A glutamate in a loop, followed by a glycine and a serine, marks this site on a bacterial PaaI family thioesterase. The binder is a nanobody, and numbering runs sequentially along each chain. Nothing here is measured in a lab: the structures are predictions, and each effect is judged from them.

Target: MSQERVDSLNEFAREKHPGLVGVELLSCGPEEVTGRLDVRAELVAGTGFLWAPVVVTLADWLCAAGTPLHTPDGSSFTTIEFKSNFLGTVREGGAIFGRARPVHAGRTTQVWDVEVSDEGSGRTIALFRATQMILPPRS

Starting nanobody: QVQLVESGGALVQPGGSLRLSCAASGFTFKIYAVRWYRQAPGKEREWVAGMLVKNGLTSYEDSVKGRFTISRDDARNTVYLQMNSLKPEDTAVYYCNVLSPREYWGQGTQVTVSS

The two are predicted to dock like this:
């Protein structure tokens, strides 16, 4: 666990898309990365429920935060695939919580799973998987 | 060191009331949500009630809505579950759960509703 890494990544993201959406990284370790966001009025669909791509933004950022912890110094990565299954909803005023874990951390690829839940009930609202391609440093 | 200690579980008659308490201590990070779960014999653990700390928003499982109330006392650092109109189906071990930023669980307290 590294509070310094969490603080650094939150500051980095503040002026980027995850910060625009309101993603907050809460913990970041090699086995698990967690984060959350408040469901603001600007993030809901016309139904009053959270816009599905916002869930993806949280989940994708958690994977991105964790990937370097399994990646050699000097290498980079790019996301080549992800998928999300939406199992529930959250209303304006609620919050969502994400827990990301590596399921494969190889030399050339990593696969991460994220479970996203309603922060109040703990009920799973989405299952997400991403594949990262590890890119060697430029020579 | 994080601790969650539940208390208040008892044997009560149908229609009775109980208040469960969960004393929280040792948290060094912000608490985001507080929840109650229960597990009846031979069943999976199920969520009962929850509260978002930031805005006080509460939610309840359908079978307890209107009968159970989750509340929090900041001064005592304690979470409560007020259970009214208890039914035999409410018999279970009740667990306190806190998100900060990981989930923490108490040891549970037994509630038995029987005539």
């Amino acid at each position: 666990m590294s509070q310094e890494r969490v603080d650094s990544l939150n500051e980095f993201a503040r002026e980027k898309h995850p910060g625009l959406v309101g993603v907050e990284l809460l913990s970041c370790g090699p086995e698990e990365v967690t984060g959350r966001l408040d469901v603001r009025a600007e993030l809901v669909a016309g139904t009053g429920f959270l816009w599905a791509p916002v869930v993806v933004t949280l989940a994708d950022w958690l994977c991105a935060a964790g990937t370097p912890l399994h990646t050699p110094d000097g290498s980079s990565f790019t996301t080549i695939e992800f998928k999300s299954n939406f199992l529930g909803t959250v209303r304006e005023g609620g919050a969502i919580f994400g827990r990301a874990r590596p399921v494969h951390a190889g030399r050339t690829t990593q696969v991460w799973d994220v479970e996203v839940s309603d922060e109040g009930s703990g009920r799973t609202i989405a299952l997400f998987r991403a594949t990262q391609m590890i890119l060697p440093p430029r020579s | 060191q994080v601790q969650l200690v539940e208390s208040g579980g008892a044997l009560v008659q149908p229609g009775g009331s109980l208040r469960l308490s969960c004393a929280a201590s040792g948290f060094t990070f912000k608490i985001y949500a507080v929840r109650w779960y229960r597990q009846a014999p031979g069943k999976e653990r199920e969520w009962v009630a929850g509260m978002l700390v930031k805005n006080g928003l509460t939610s309840y499982e359908d079978s307890v809505k209107g009968r159970f109330t989750i509340s929090r006392d900041d001064a005592r650092n304690t979470v409560y579950l007020q259970m009214n109109s208890l039914k035999p189906e409410d018999t279970a071990v009740y667990y306190c759960n806190v998100l900060s930023p990981r989930e923490y669980w108490g040891q549970g307290t037994q509630v038995t509703v029987s005539s």

That glutamate is the target's E119. The binder initially surrounds it with A33, R35, L52 and L99, while Y32 and P101 rest on the target's neighbouring strands. All mutations are in the binder.

## Position 33

Q: What does A33I do in CDR1?

A: It is predicted to be severely damaging. Alanine packs against the target's E119, but isoleucine yields no reliable model of the complex, suggesting little room for a branched side chain.

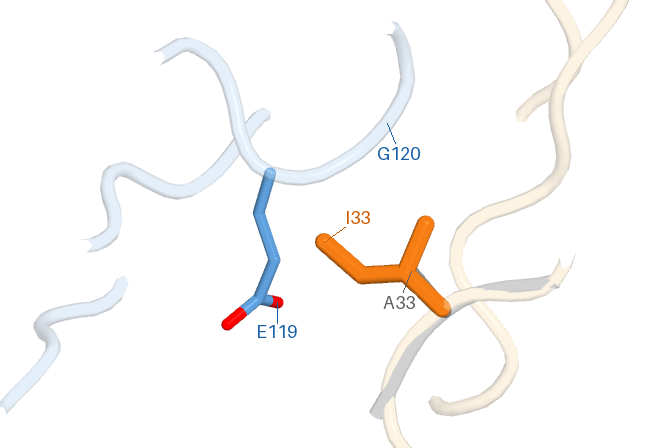
A33I laid onto the earlier pose, with the old side chain gray, the new one orange and target E119 and G120 blue. In every panel, a dashed line is a polar contact in that particular model; some don't hold up in repeat predictions, and the text doesn't count them.

## Position 35

Q: How does R35H fare in CDR1?

A: It ranks far worse. Arginine hydrogen-bonds to the backbone of target E119, and with histidine the binder's placement becomes uncertain. The shorter side chain may not reach.

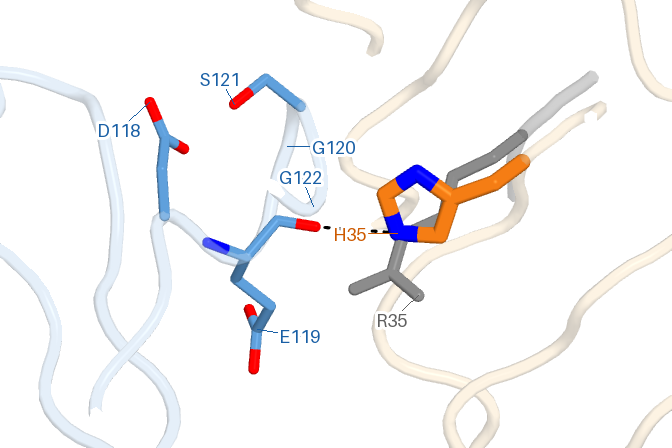
R35H beside target residues D118 to G122.

## Position 103

Q: What follows from E103R, a charge reversal in CDR3?

A: It is predicted to diminish binding sharply. Glutamate only grazes the target's R99. Arginine gains a salt bridge to target E115 but brings positive charge near R99, and repulsion may outweigh the gain.

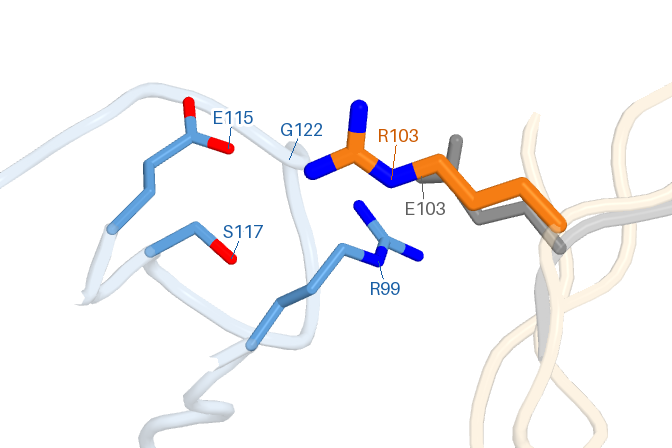
E103R with target R99, E115, S117 and G122.

## Position 52

Q: What about L52W in CDR2?

A: This variant ranks far worse. Tryptophan keeps leucine's contacts with target G94, E119 and G120 and adds A95. Those contacts do not explain the drop, though the large ring may fit awkwardly.

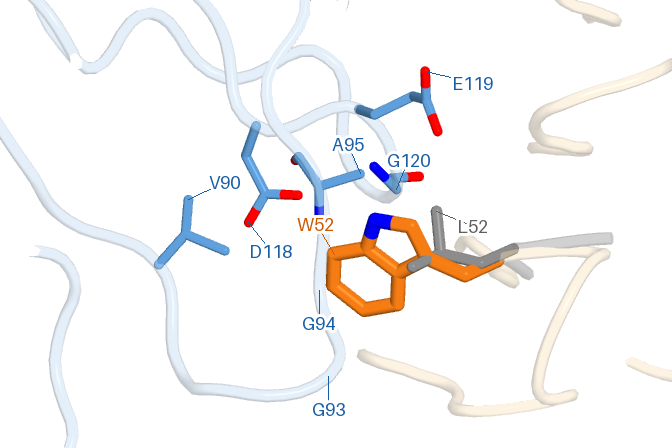
L52W with target G94, A95, E119 and G120.

## Positions 35 and 103

Q: How do R35Y+E103D perform together?

A: The pair is predicted to be highly damaging, and no trustworthy pose emerges. Losing arginine's bond to the target backbone is a plausible cause, but the shorter acid at 103 is not tested separately.

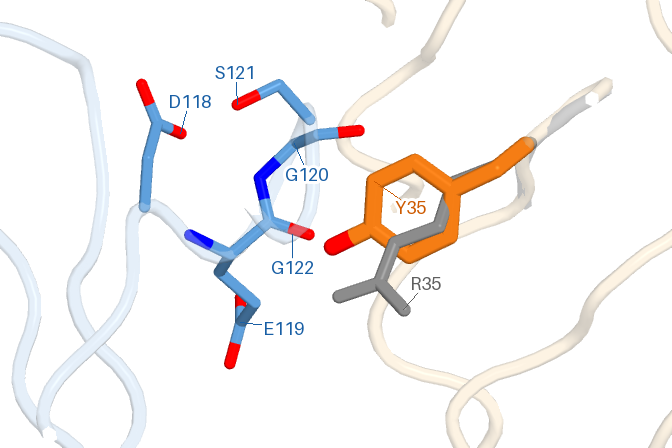
R35Y laid onto the earlier pose, near target D118 to G122.

## Position 50

Q: What happens with G50V in CDR2?

A: It ranks much worse. Glycine sits at the edge of contact with target G120, and valine leaves the complex without a dependable pose. A side chain here may obstruct the loop's approach.

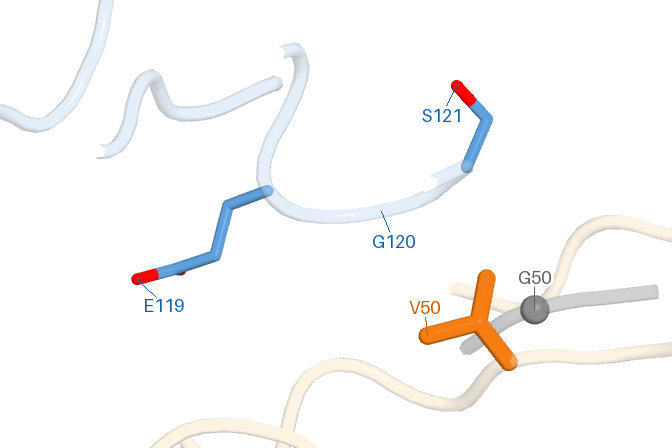
G50V with target E119, G120 and S121.

## Positions 57 and 99

Q: What comes of L57I+L99I, in CDR2 and CDR3?

A: The pair is predicted to be tolerated, ranking about level. I57 packs on target G93, which leucine only brushed, while I99 keeps target F97 but loses E119. Binder P101 gains a backbone hydrogen bond to T34, and binder E103 a salt bridge to target R99. These shifts may offset one another; the starting design remains the running best.

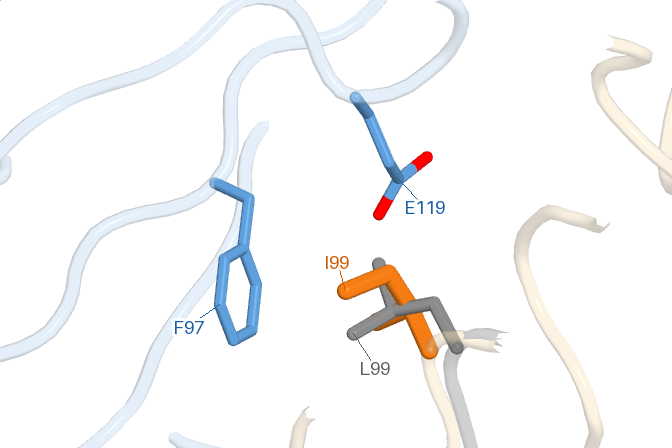
L99I with target F97 and E119.

## Position 35

Q: Where does R35N rank?

A: Far worse, with no convincing pose. Asparagine can donate hydrogen bonds but, like histidine and tyrosine, lacks arginine's reach and full positive charge. Either could matter at this acidic target loop.

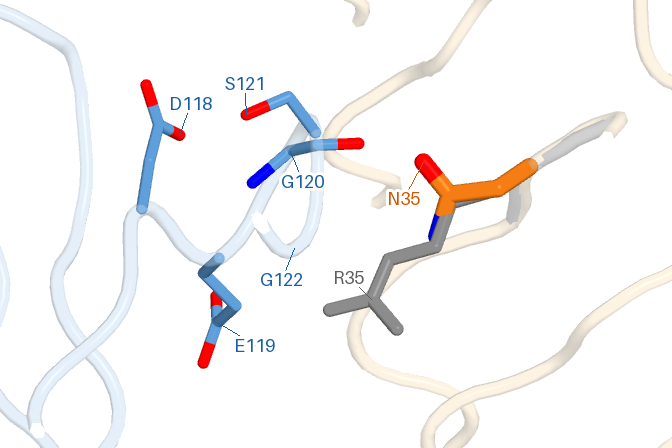
R35N laid onto the earlier pose, near target D118 to G122.

## Position 32

Q: What is the effect of Y32N in CDR1?

A: It is predicted to boost binding and becomes the running best. Tyrosine lies against target L26 and R36; asparagine keeps only R36. Meanwhile, binder W47 gains a hydrogen bond to the G120 backbone, and binder P101 packs on S27 and bonds through its backbone to T34. Removing the ring may let the nanobody settle differently.

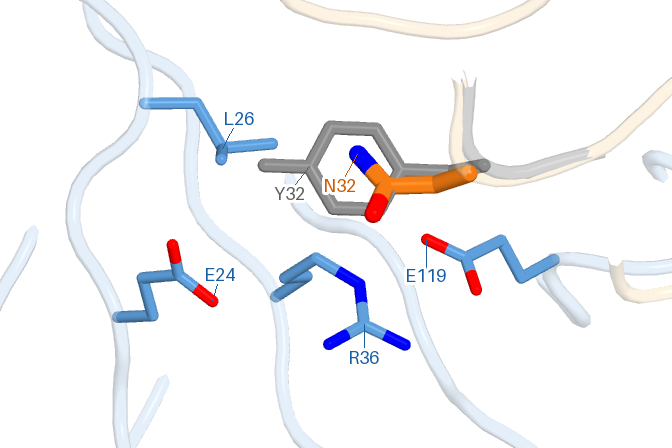
Y32N with target E24, L26, R36 and E119.

## Positions 29 and 57

Q: How does F29S+L57K, in CDR1 and CDR2, compare?

A: It ranks better, and both mutations are carried forward. Neither residue at 29 touches the target consistently. K57 packs on target G93, where leucine made only glancing contact, and binder R35 gains packing and a hydrogen bond at target G120. Binder N32, L99 and P101 lose contact with R36, E119 and S27, respectively. This variant alone cannot divide the credit.

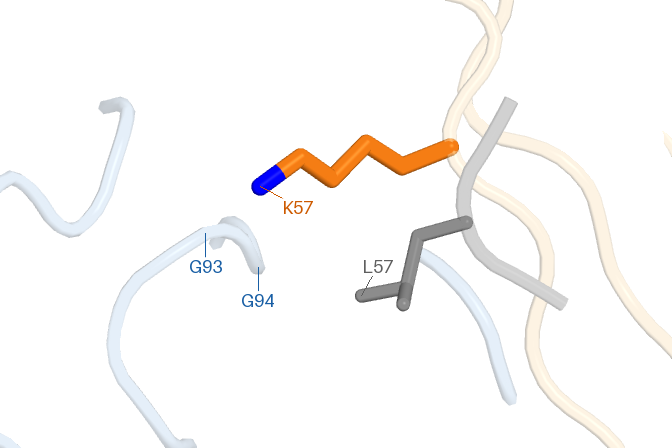
L57K with target G93 and G94.

## Position 57

Q: What does the reversion K57L do, with S29 retained?

A: It is predicted to diminish binding greatly, so lysine stays. Leucine again merely skims target G93 and G94. Binder L99 regains E119, but R35, L52 and P101 lose packing on target G120, A95 and T34, respectively. Lysine therefore matters in this background, perhaps because its long, charged side chain suits the loop bearing target E92.

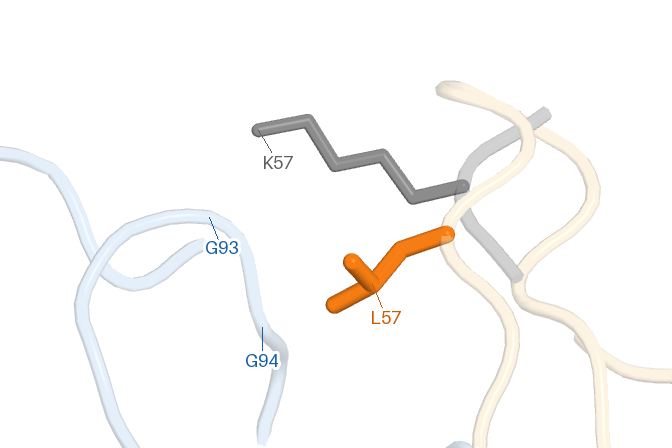
K57L with target G93 and G94.

## Position 101

Q: How does P101T fare in CDR3?

A: It is predicted to be advantageous and joins the running best. Proline packs on target L26, T34 and F97, with a backbone hydrogen bond to target R99. Threonine keeps L26, and its backbone bonds to T34 instead. Binder N32 regains R36 and W47 packs on G120, although R35 loses G120, L52 loses A95, and binder K30 approaches the like-charged R36. With such mixed changes the cause is unclear; a more flexible CDR3 may help.

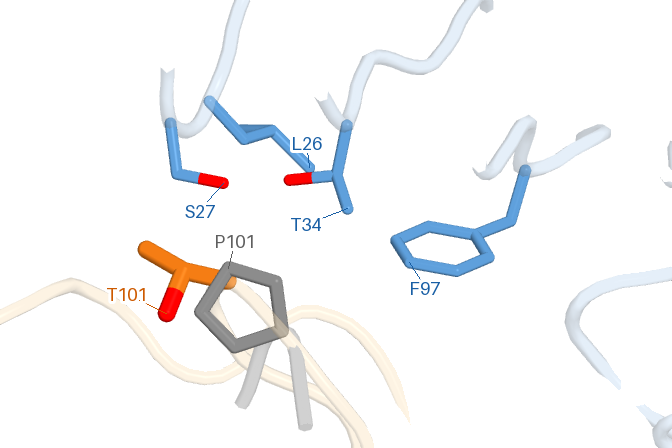
P101T with target L26, S27, T34 and F97.

## Position 33

Q: What about A33Q?

A: It ranks far worse, and the complex cannot be modelled with confidence. Polar glutamine and hydrophobic isoleucine both fare badly where alanine meets target E119, pointing to size as the likely limit.

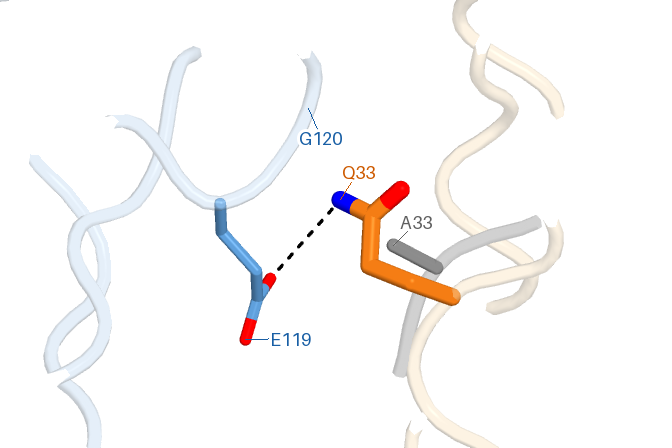
A33Q with target E119 and G120.

## Position 99

Q: What does L99V change?

A: Little: it is predicted to be tolerated but is not carried forward. Like isoleucine, valine holds target F97 and lets go of E119, suggesting that the hydrophobic contact matters more. Binder R35 and L52 gain packing on the target, while W47 loses some.

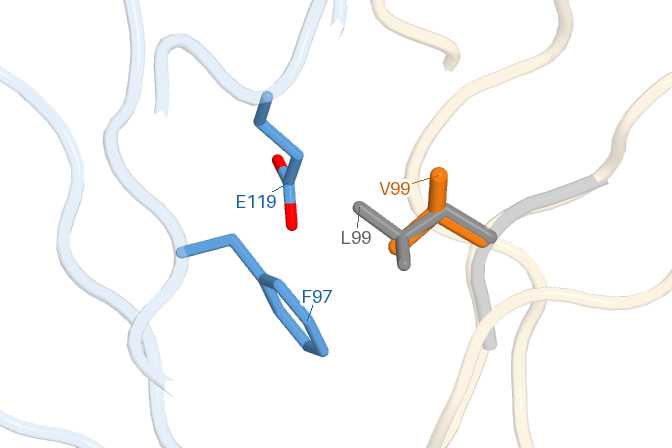
L99V with target F97 and E119.

## Position 50

Q: How does G50F compare?

A: It is predicted to be very damaging, leaving no credible pose. Together with valine, phenylalanine suggests that the space facing target G120 cannot take bulk.

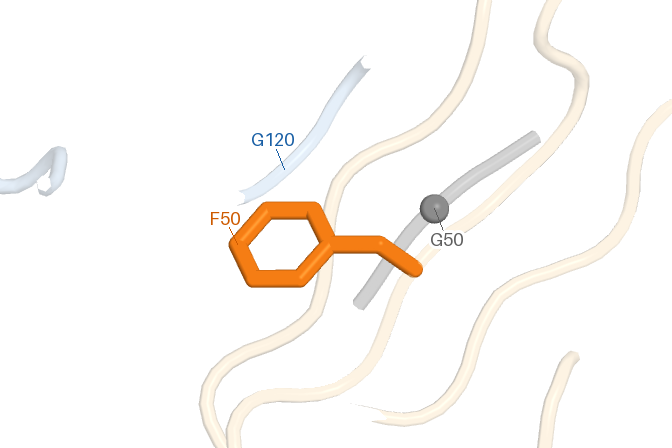
G50F with target G120.

## Position 52

Q: What is the result of L52H?

A: It ranks worse. Histidine trades leucine's packing on target G94 and E119 for hydrogen bonds to R36, D38 and E119, and binder W47 loses its packing on G120. Polar bonds must repay the cost of shedding water, and here they may not. Neither ring tried matches leucine.

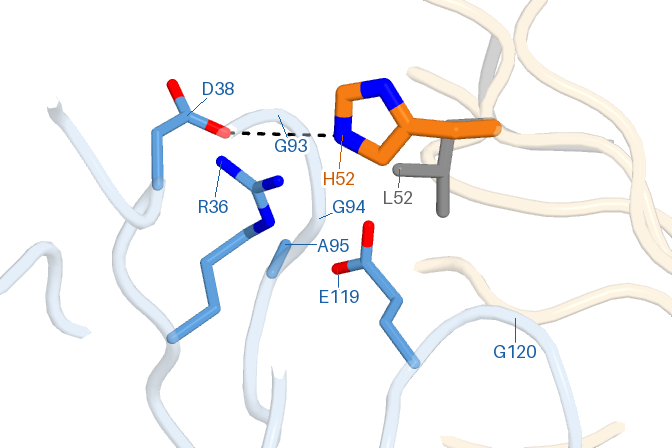
L52H with target R36, D38, G94 and E119.

## Position 99

Q: And L99P?

A: It is predicted to diminish binding markedly. Proline gains a backbone hydrogen bond to the target's R99 but loses F97 and E119, and binder Y37 loses its bond to the S121 backbone. The tolerated isoleucine and valine both keep F97, so that loss, or a distorted CDR3, probably contributes.

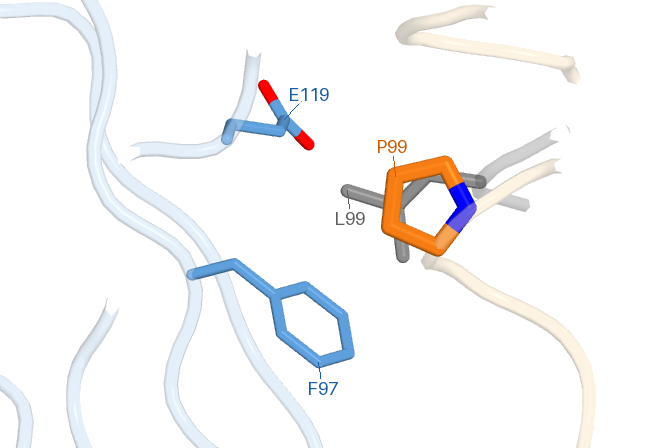
L99P with target F97 and E119.

## What the target wants

The overall best carries F29S+Y32N+L57K+P101T. It ranks far better than the start, with a confidently predicted interface.

Final nanobody: QVQLVESGGALVQPGGSLRLSCAASGFTSKINAVRWYRQAPGKEREWVAGMLVKNGKTSYEDSVKGRFTISRDDARNTVYLQMNSLKPEDTAVYYCNVLSTREYWGQGTQVTVSS

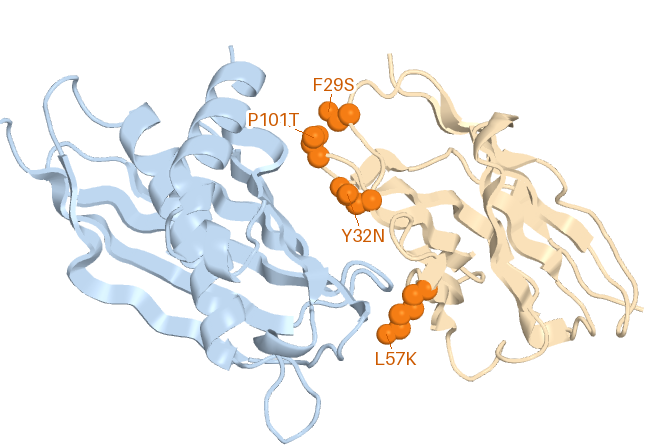
The whole final complex, with the target pale blue, the binder pale orange and the side chains that differ from the start as orange spheres.

The predictions favor a binder that grips the backbone of the target's E119–S121 loop through R35, Y37 and W47, with tiny A33 and G50 leaving room. They favor leucine at 52 against target G94 and E119, and leucine, isoleucine or valine at 99 against target F97. Asparagine is preferred to tyrosine at 32, threonine to proline at 101, and lysine to leucine at 57, where it bonds to the target's E92 backbone in the final model.

Around this core, binder K30 and K54 form salt bridges with target E24 and D38, and binder N55 bonds to the G93 backbone, though these positions are never varied. The predictions argue against replacing R35 and against bulk at 33 or 50, rings at 52, proline at 99 and arginine at 103.